Scientist: The target is the endoribonuclease YoeB from the Terrabacteria group, and the binder is a helical minibinder of 93 residues.

The target sequence is: MSNRWKVKIKSSAKGDLKKVLRSPLRQSFEEIKNVLESDPYKPIQSFEKLTPPAAGYYSRRINGQHRVVYTIDKVTKIVEIYSCWAHYESGNLEMSGKSNSRKN

The starting binder sequence is: SRAALDRVERSLDAMERTLGDPRARNEHASRAGSQLVDLYRAGLGGSSRVRRLLRRLVRLAKRVSDDVADLDVNFNDPADMESAAIYISLVFA

Computed backbone of the complex, before any changes:
């Protein structure tokens, strides 16, 4: 209880969240949400810090094609979900979910 | 379990009293949603009282959120009710 993180969602990701929760991916998303609330750094679910590292984005896989992308604020203990349905396009932060292979 | 349900009801009462104060209302809404999610995770979501509390949460949330206003919840489907609780807990967080 005392080590619980608050999980929030960006306005731009709310529509994707509806899709996830109404799909077969719902249970996998719930498992990721549980992990984010207890330890957003836990090295499971294909946990990854995205490029560029200074932007502070992390991801966890829902399945082979979909990721939950989020930020962590250690001071406030807030995790904010930026995406939860499809991989990001490169124009926002060059997230690793755009293609099958990337040079990092 | 009765104490957990009473806590949800108190969160909803607080939400209803503060609908005109977005900061306070959002805190109470997110807390109510999270409390219901905890009940679903614990296997305690099968009662008619949980259904009524979730229905109340959805009704109050629709009054103050366009995102929830578009949410079509099947209150005869426990998975859909749990999904609604998760959605509201995050949207109001």
């Amino acid at each position: 209880m005392s080590n619980r993180w608050k999980v929030k969602i960006k306005s731009s990701a709310k529509g994707d969240l509806k899709k996830v929760l109404r799909s077969p991916l719902r249970q996998s998303f719930e498992e990721i949400k549980n992990v984010l609330e207890s330890d957003p750094y836990k090295p499971i679910q294909s946990f990854e810090k995205l490029t560029p590292p200074a932007a502070g984005y992390y991801s966890r896989r829902i399945n082979g094609q979909h990721r939950v992308v989020y930020t962590i604020d250690k001071v406030t203990k807030i995790v904010e979900i930026y995406s939860c349905w499809a991989h990001y396009e490169s124009g926002n932060l060059e997230m690793s979910g755009k293609s099958n292979s990337r040079k990092n | 379990s009765r104490a957990a349900l009473d806590r949800v009801e108190r969160s909803l009462d607080a939400m209803e009293r503060t609908l005109g104060d977005p900061r306070a209302r959002n805190e109470h809404a997110s807390r109510a949603g999270s409390q219901l999610v905890d009940l679903y995770r614990a296997g305690l979501g099968g009662s008619s009282r949980v259904r009524r509390l979730l229905r109340r949460l959805v009704r109050l949330a629709k009054r103050v959120s366009d995102d929830v206003a578009d949410l079509d919840v099947n209150f005869n489907d426990p998975a859909d009710m749990e999904s609604a609780a998760i959605y509201i807990s995050l949207v109001f967080a």

Where does the binder sit?

Colleague: It covers a target strand running from Lys6 to Ile9, the nearby loop residue Arg4, and a helical surface between Lys14 and Asn34. The site mixes hydrophobic side chains with charged ones, most of them positive. All the structures and binding effects we discuss are computed, and none is measured.

Scientist: The starting design is our running best for now. What happens with D38G+L90E?

Colleague: It scores far below the start, and both changes are dropped. Originally, binder Asp38 forms a salt bridge with target Arg4, while binder Leu90 nestles among target Val7, Leu17, Phe29 and Lys33. The variant cannot be placed reliably. Burying a charge there is probably costly, but glycine also removes a charge pair and may loosen its helix, so the blame cannot be divided.

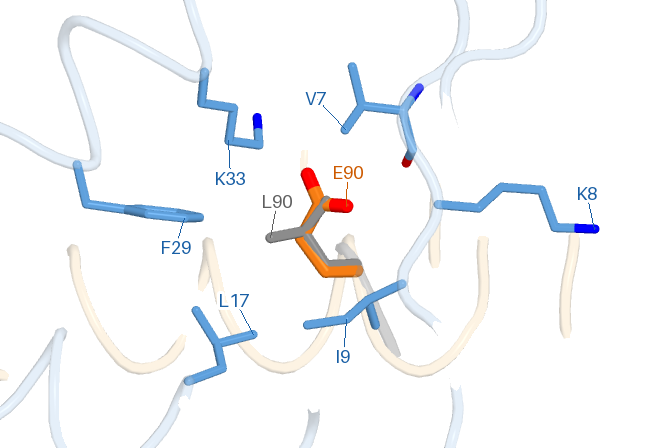
L90E, with the variant laid onto the earlier pose, shows the old side chain in gray, the new in orange, and target residues including Val7, Leu17 and Phe29 in blue. Each close-up shows one of several predicted models, with close polar atoms joined by dashes; only those that persist from model to model count as bonds in the text.

Scientist: What does D67N do?

Colleague: It is predicted to bind more weakly than the start. Binder Asp67 pairs with target Lys14. The neutral asparagine gives up that salt bridge and hydrogen bonds to the backbone of target Val7 and Ile9 as the binder shifts position. Other salt bridges form, but binder Arg41 leaves target Asn34, and the new arrangement apparently fails to repay the losses.

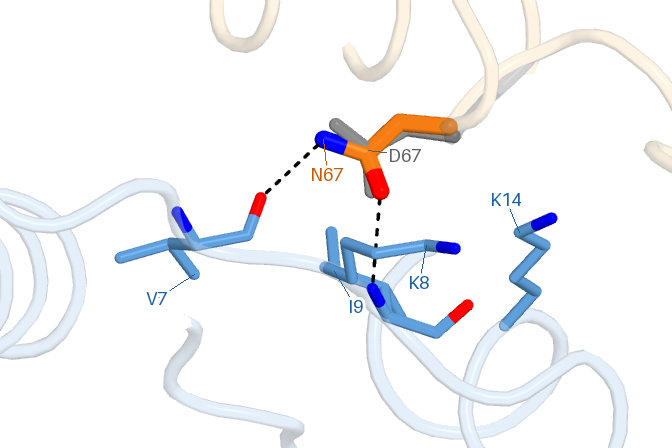
D67N is shown near target Val7, Lys8, Ile9 and Lys14, with the old binder laid onto the new pose.

Scientist: How about E82K?

Colleague: It is predicted to bind more tightly and becomes the running best. Binder Glu82 pairs with target Arg26 but also lies near the negative Glu30. Lysine rests against Glu30 and forms a salt bridge with it, while binder Ala79 and Ser83 pick up hydrogen bonds to target Arg26. Turning a repulsion into an attraction likely explains the gain.

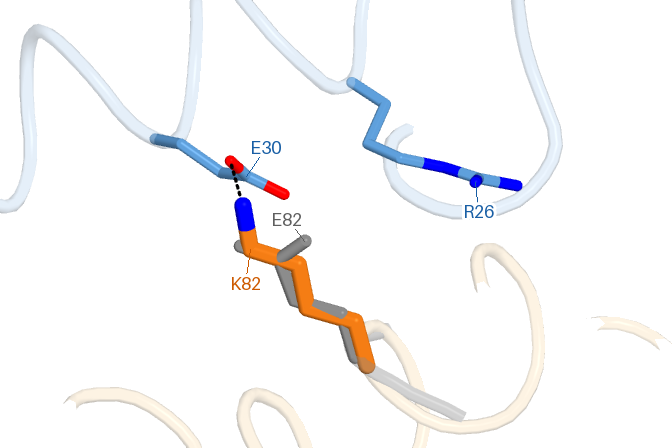
E82K is shown with target Arg26 and Glu30.

Scientist: And L54I+K82R on top of that?

Colleague: This step scores above the running best, and both changes carry forward. Binder Arg82 keeps the salt bridge to target Glu30, although it lies near the positive Arg26. Binder position 54 has no lasting target contact with either side chain. Arginine's broad charged group may suit the glutamate, but neither change is tested alone.

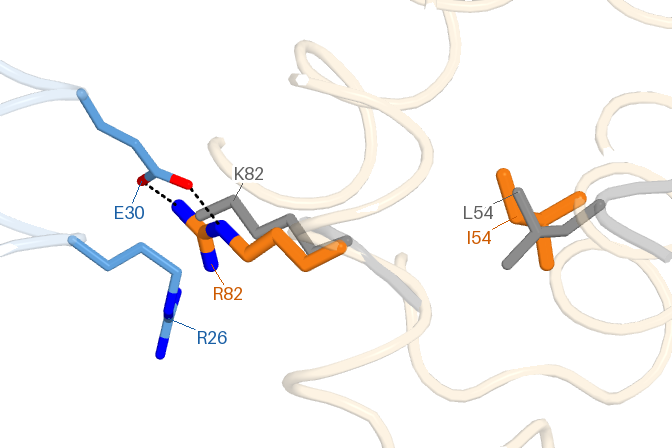
L54I+K82R is shown with target Arg26 and Glu30.

Scientist: What comes of D38P+A79L?

Colleague: The pair is predicted to bind more weakly and is set aside. Binder Leu79 leans on target Arg26, which alanine only grazes, but Pro38 loses the salt bridge to target Arg4. Binder Arg41 also parts from target Asn34, perhaps because proline distorts the helix that carries it.

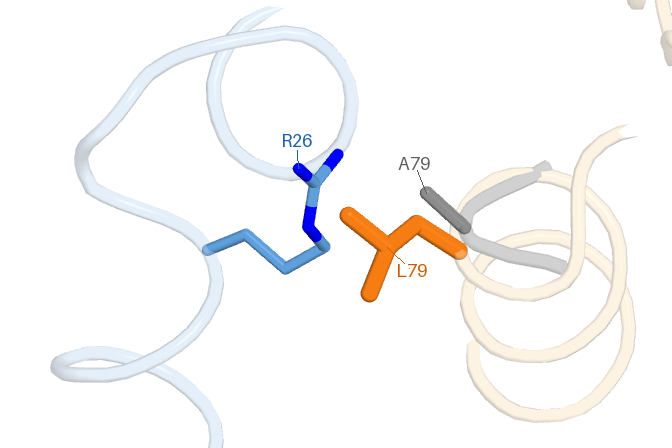
A79L is shown beside target Arg26.

Scientist: What about S11D?

Colleague: It scores about level with the running best and is not adopted. Neither serine nor aspartate at this spot in the binder's first helix makes a consistent contact with the target.

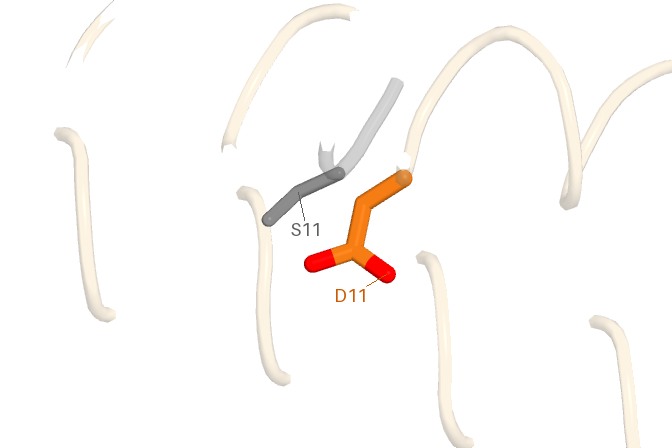
S11D is shown with no target residue close enough to draw.

Scientist: How does V37L+L90I fare?

Colleague: It is predicted to bind more tightly, making it the new running best. Binder Ile90 keeps leucine's contacts with target Ile9, Leu17, Phe29 and Lys33, and trades Val7 for Lys8. Binder Leu37, on the second helix, just brushes target Glu30 and Lys33, where valine has no steady contact. Binder Ile86 now reaches target Phe29 too. The hydrophobic face may fit more snugly, through either change or both.

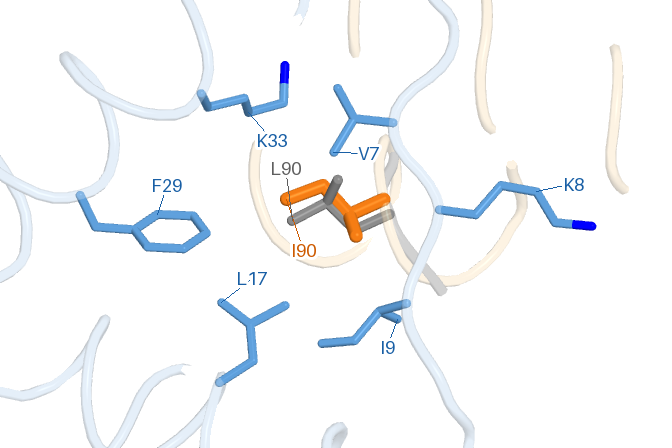
L90I is shown among target Val7, Lys8, Ile9, Leu17, Phe29 and Lys33.

Scientist: What does I86Q give?

Colleague: It scores far below the running best. Binder Ile86, on the fifth helix, lies against target Leu21, Phe29 and Glu30. Glutamine keeps Leu21 and hydrogen bonds to target Lys33 but loses the other two, and the bridge from binder Asp38 to target Arg4 disappears. A polar contact seems a poor substitute for that packing.

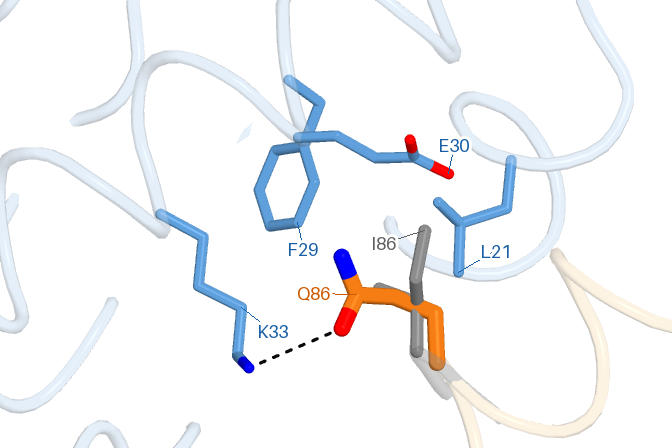
I86Q is shown with target Leu21, Phe29, Glu30 and Lys33.

Scientist: And I90N?

Colleague: It is predicted to bind far more weakly, so isoleucine stays. No dependable bound structure emerges, which leaves the new contacts unknown. Asparagine is not much smaller than isoleucine, but its amide would presumably shed water without finding good partners beside target Ile9, Leu17 and Phe29.

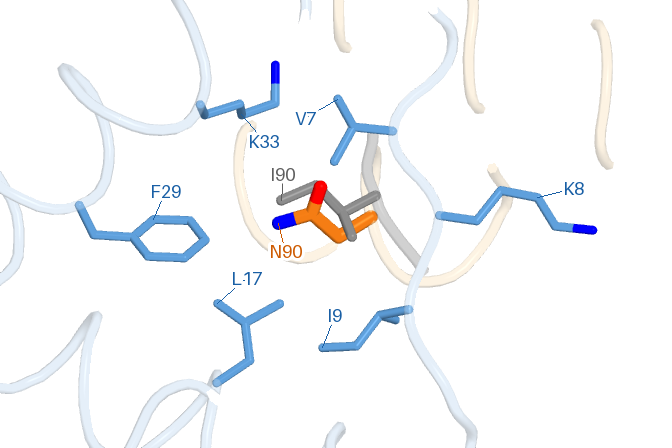
I90N is shown near target Ile9, Leu17 and Phe29, with the variant laid onto the earlier pose.

Scientist: What happens with L71D+I90F?

Colleague: That step scores far below the running best. In a binder loop, Asp71 exchanges leucine's packing against target Lys18 for salt bridges to Lys18 and Arg22. Binder Phe90 keeps isoleucine's partners and adds target Val7 and Ile81. However, binder Ile86 loses target Phe29, and binder Ala93 loses target Lys6. The ring may wedge its neighbours away, though the loop change could also be responsible.

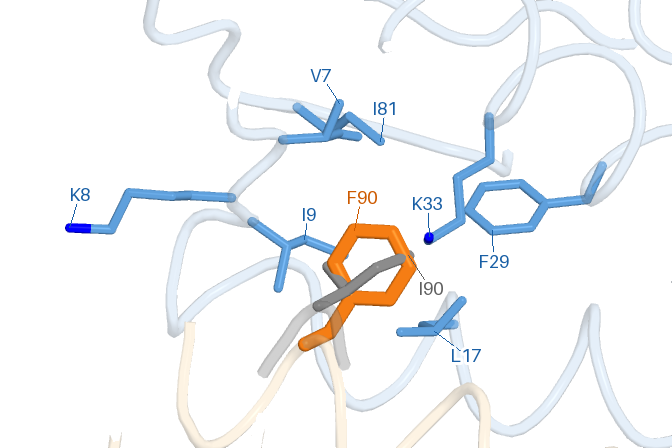
I90F is shown among target residues including Val7, Leu17, Phe29 and Ile81.

Scientist: How does I86W do?

Colleague: It is predicted to bind far more weakly. Tryptophan touches everything isoleucine does, plus target Leu17 and Lys33. Yet binder Ser83 loses its hydrogen bond to the backbone of target Leu21, and binder Ala93 comes off target Lys6. The bulk probably disturbs how the helix sits, so touching more residues need not mean fitting better.

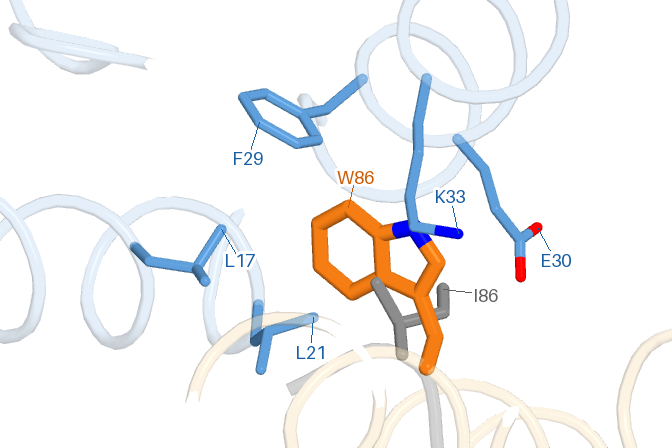
I86W is shown with target Leu17, Leu21, Phe29, Glu30 and Lys33.

Scientist: What about V64S+Y87F?

Colleague: It scores below the running best, and the contacts do not say why. Binder Phe87 meets target Leu17, Lys18 and Leu21 just as tyrosine does, and binder position 64 has no stable target contact either way. The missing hydroxyl or an effect on the binder's own fold could matter.

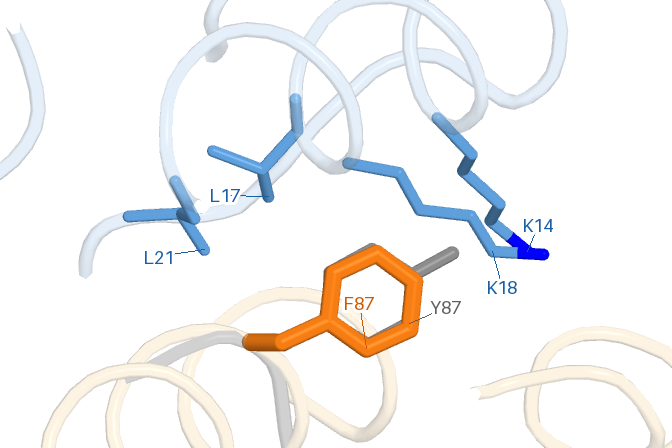
Y87F is shown with target Lys14, Leu17, Lys18 and Leu21.

Scientist: And D67L?

Colleague: It is predicted to bind far more weakly. Leucine on the binder's fourth helix still touches target Lys14, and the backbone hydrogen bond to target Lys18 survives, but the salt bridge is gone. A new hydrogen bond from binder Tyr87 to the backbone of target Lys14 apparently cannot replace it.

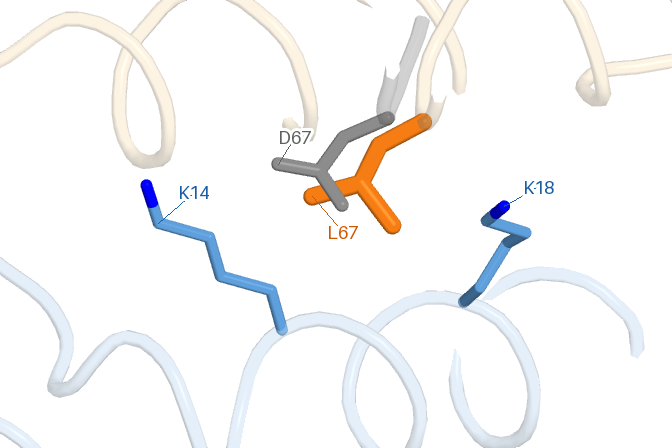
D67L is shown beside target Lys14 and Lys18.

Scientist: What does I86E do?

Colleague: It scores below the running best. Glutamate keeps contact with target Leu21 and Glu30 but loses Phe29, and it brings a negative charge next to Glu30. Both plausibly hurt. Elsewhere, binder Asp80 gains a salt bridge to target Arg22, while binder Asp38 loses its bridge to target Arg4. The contacts do not clearly explain why this costs less than glutamine.

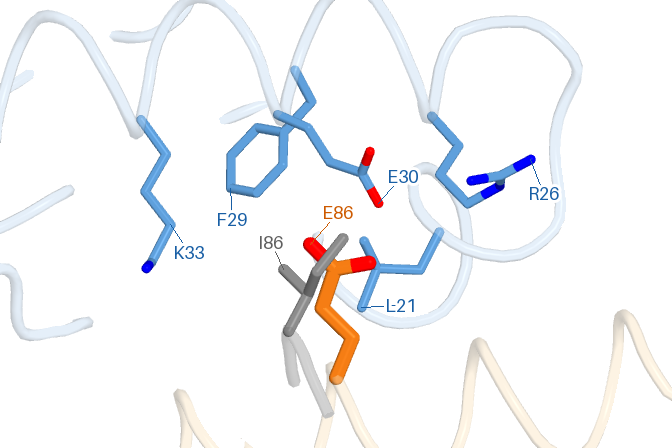
I86E is shown with target Leu21, Arg26, Phe29, Glu30 and Lys33.

Scientist: How about I90A?

Colleague: It is predicted to bind far more weakly. Alanine touches target Ile9, and their backbones hydrogen bond, but it no longer reaches target Lys8, Leu17, Phe29 or Lys33. Although binder Ser89 and Val91 gain contacts, a methyl group likely leaves the hydrophobic hollow underfilled.

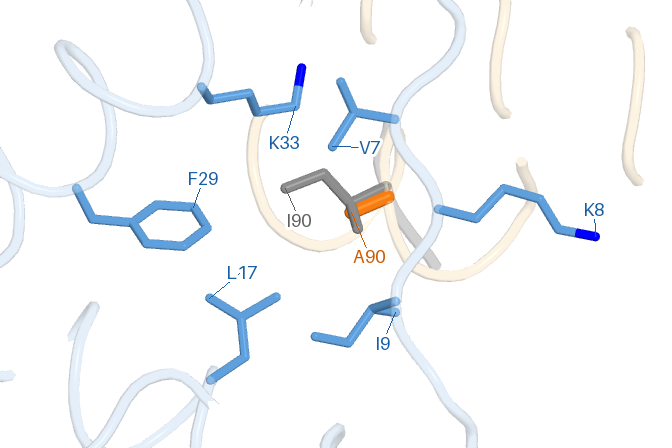
I90A is shown among target residues including Ile9, Leu17 and Phe29.

Scientist: What comes of S83A+I86T?

Colleague: The pair scores below the running best. Binder Ala83 rests on target Leu21 but cannot make serine's hydrogen bond to its backbone. Binder Thr86 touches target Leu21 and Lys33 and hydrogen bonds to Glu30, while giving up Phe29. Either loss could account for the drop.

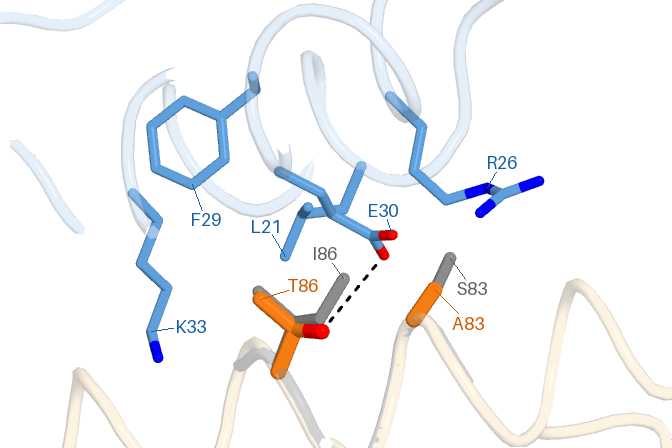
S83A+I86T is shown with target residues including Leu21, Phe29 and Glu30.

Scientist: And S83W+V91W?

Colleague: This variant is predicted to bind far more weakly. Binder Trp83 swaps the hydrogen bond for packing against target Leu21, Arg26 and Phe29. Binder Trp91 stays on target Lys14, as valine does, and adds a backbone hydrogen bond. Meanwhile, binder Ile86 loses target Leu21 and Phe29, and binder Asp67 loses its salt bridge. The large rings seem to displace more useful contacts.

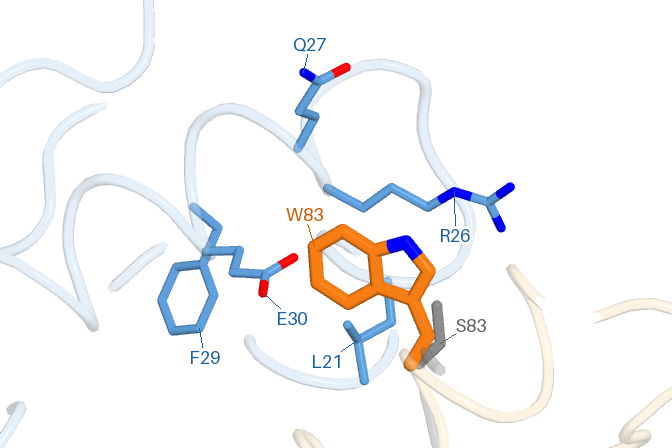
S83W is shown with target Leu21, Arg26, Gln27, Phe29 and Glu30.

Scientist: What happens with I86K+I90M?

Colleague: It scores far below the running best, and its placement is too uncertain to read contacts from. Both binder isoleucines that meet target Phe29 give way to longer, flexible side chains, one of them charged. That probably disrupts the hydrophobic centre, but methionine cannot be judged separately.

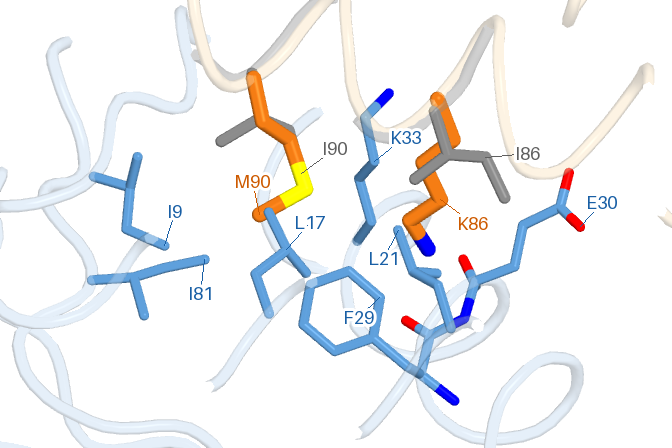
I86K+I90M is shown near target Leu17, Leu21 and Phe29, with the variant laid onto the earlier pose.

Scientist: What does D67K give?

Colleague: It is predicted to bind far more weakly. Binder Lys67 touches target Lys14 and keeps the backbone hydrogen bond to target Lys18, but forms no salt bridge. Asparagine and leucine lose ground here too, so the missing negative charge is the likeliest shared cause.

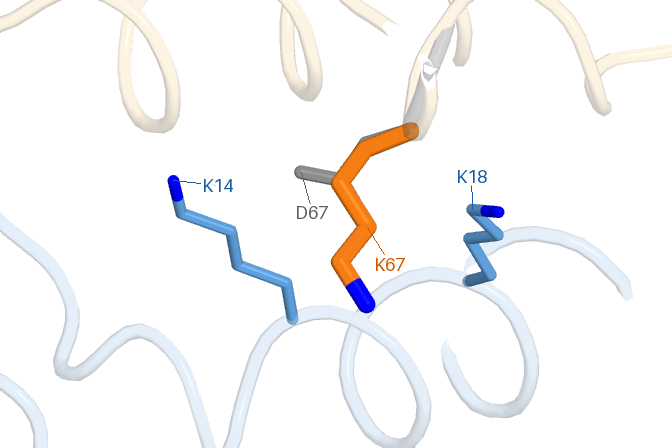
D67K is shown beside target Lys14 and Lys18.

Scientist: Which design comes out best overall?

Colleague: The one carrying V37L+L54I+E82R+L90I, with position 82 reaching arginine by way of lysine. It scores far above the start, and its interface is predicted with confidence.

Its sequence is: SRAALDRVERSLDAMERTLGDPRARNEHASRAGSQLLDLYRAGLGGSSRVRRLIRRLVRLAKRVSDDVADLDVNFNDPADMRSAAIYISIVFA

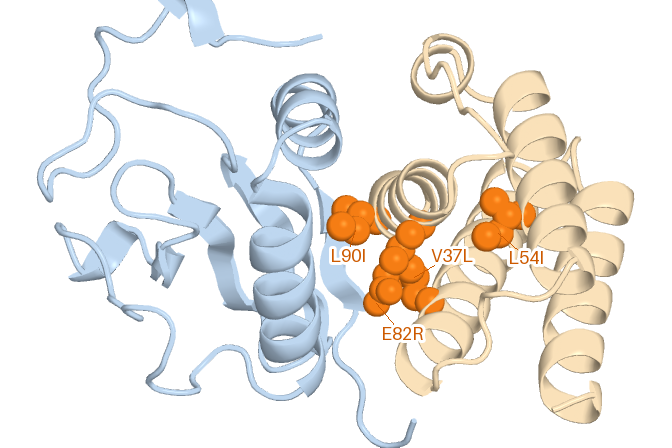
The whole final complex is shown with the target in pale blue, the binder in pale orange, and the side chains that differ from the start as orange spheres.

Scientist: So what does this target want from a binder?

Colleague: The predictions favor a helix that lays medium-sized hydrophobic side chains on target Ile9, Leu17, Leu21 and Phe29. Binder Ile86 and Ile90 form that centre, flanked by Tyr87, Val91 and a small Ser83 that hydrogen bonds to the target backbone. Around it, they favor matched charges: binder Asp67 facing target Lys14, and a positive residue at binder position 82 facing target Glu30. The best design also pairs binder Asp38 with target Arg4, though that position is never changed alone.

They disfavor polar or charged residues at binder positions 86 and 90, shrinking position 90 to alanine, and removing the negative charge at 67. Every variant that adds a bulky aromatic ring to this face also scores far lower, even when the ring itself touches more of the target.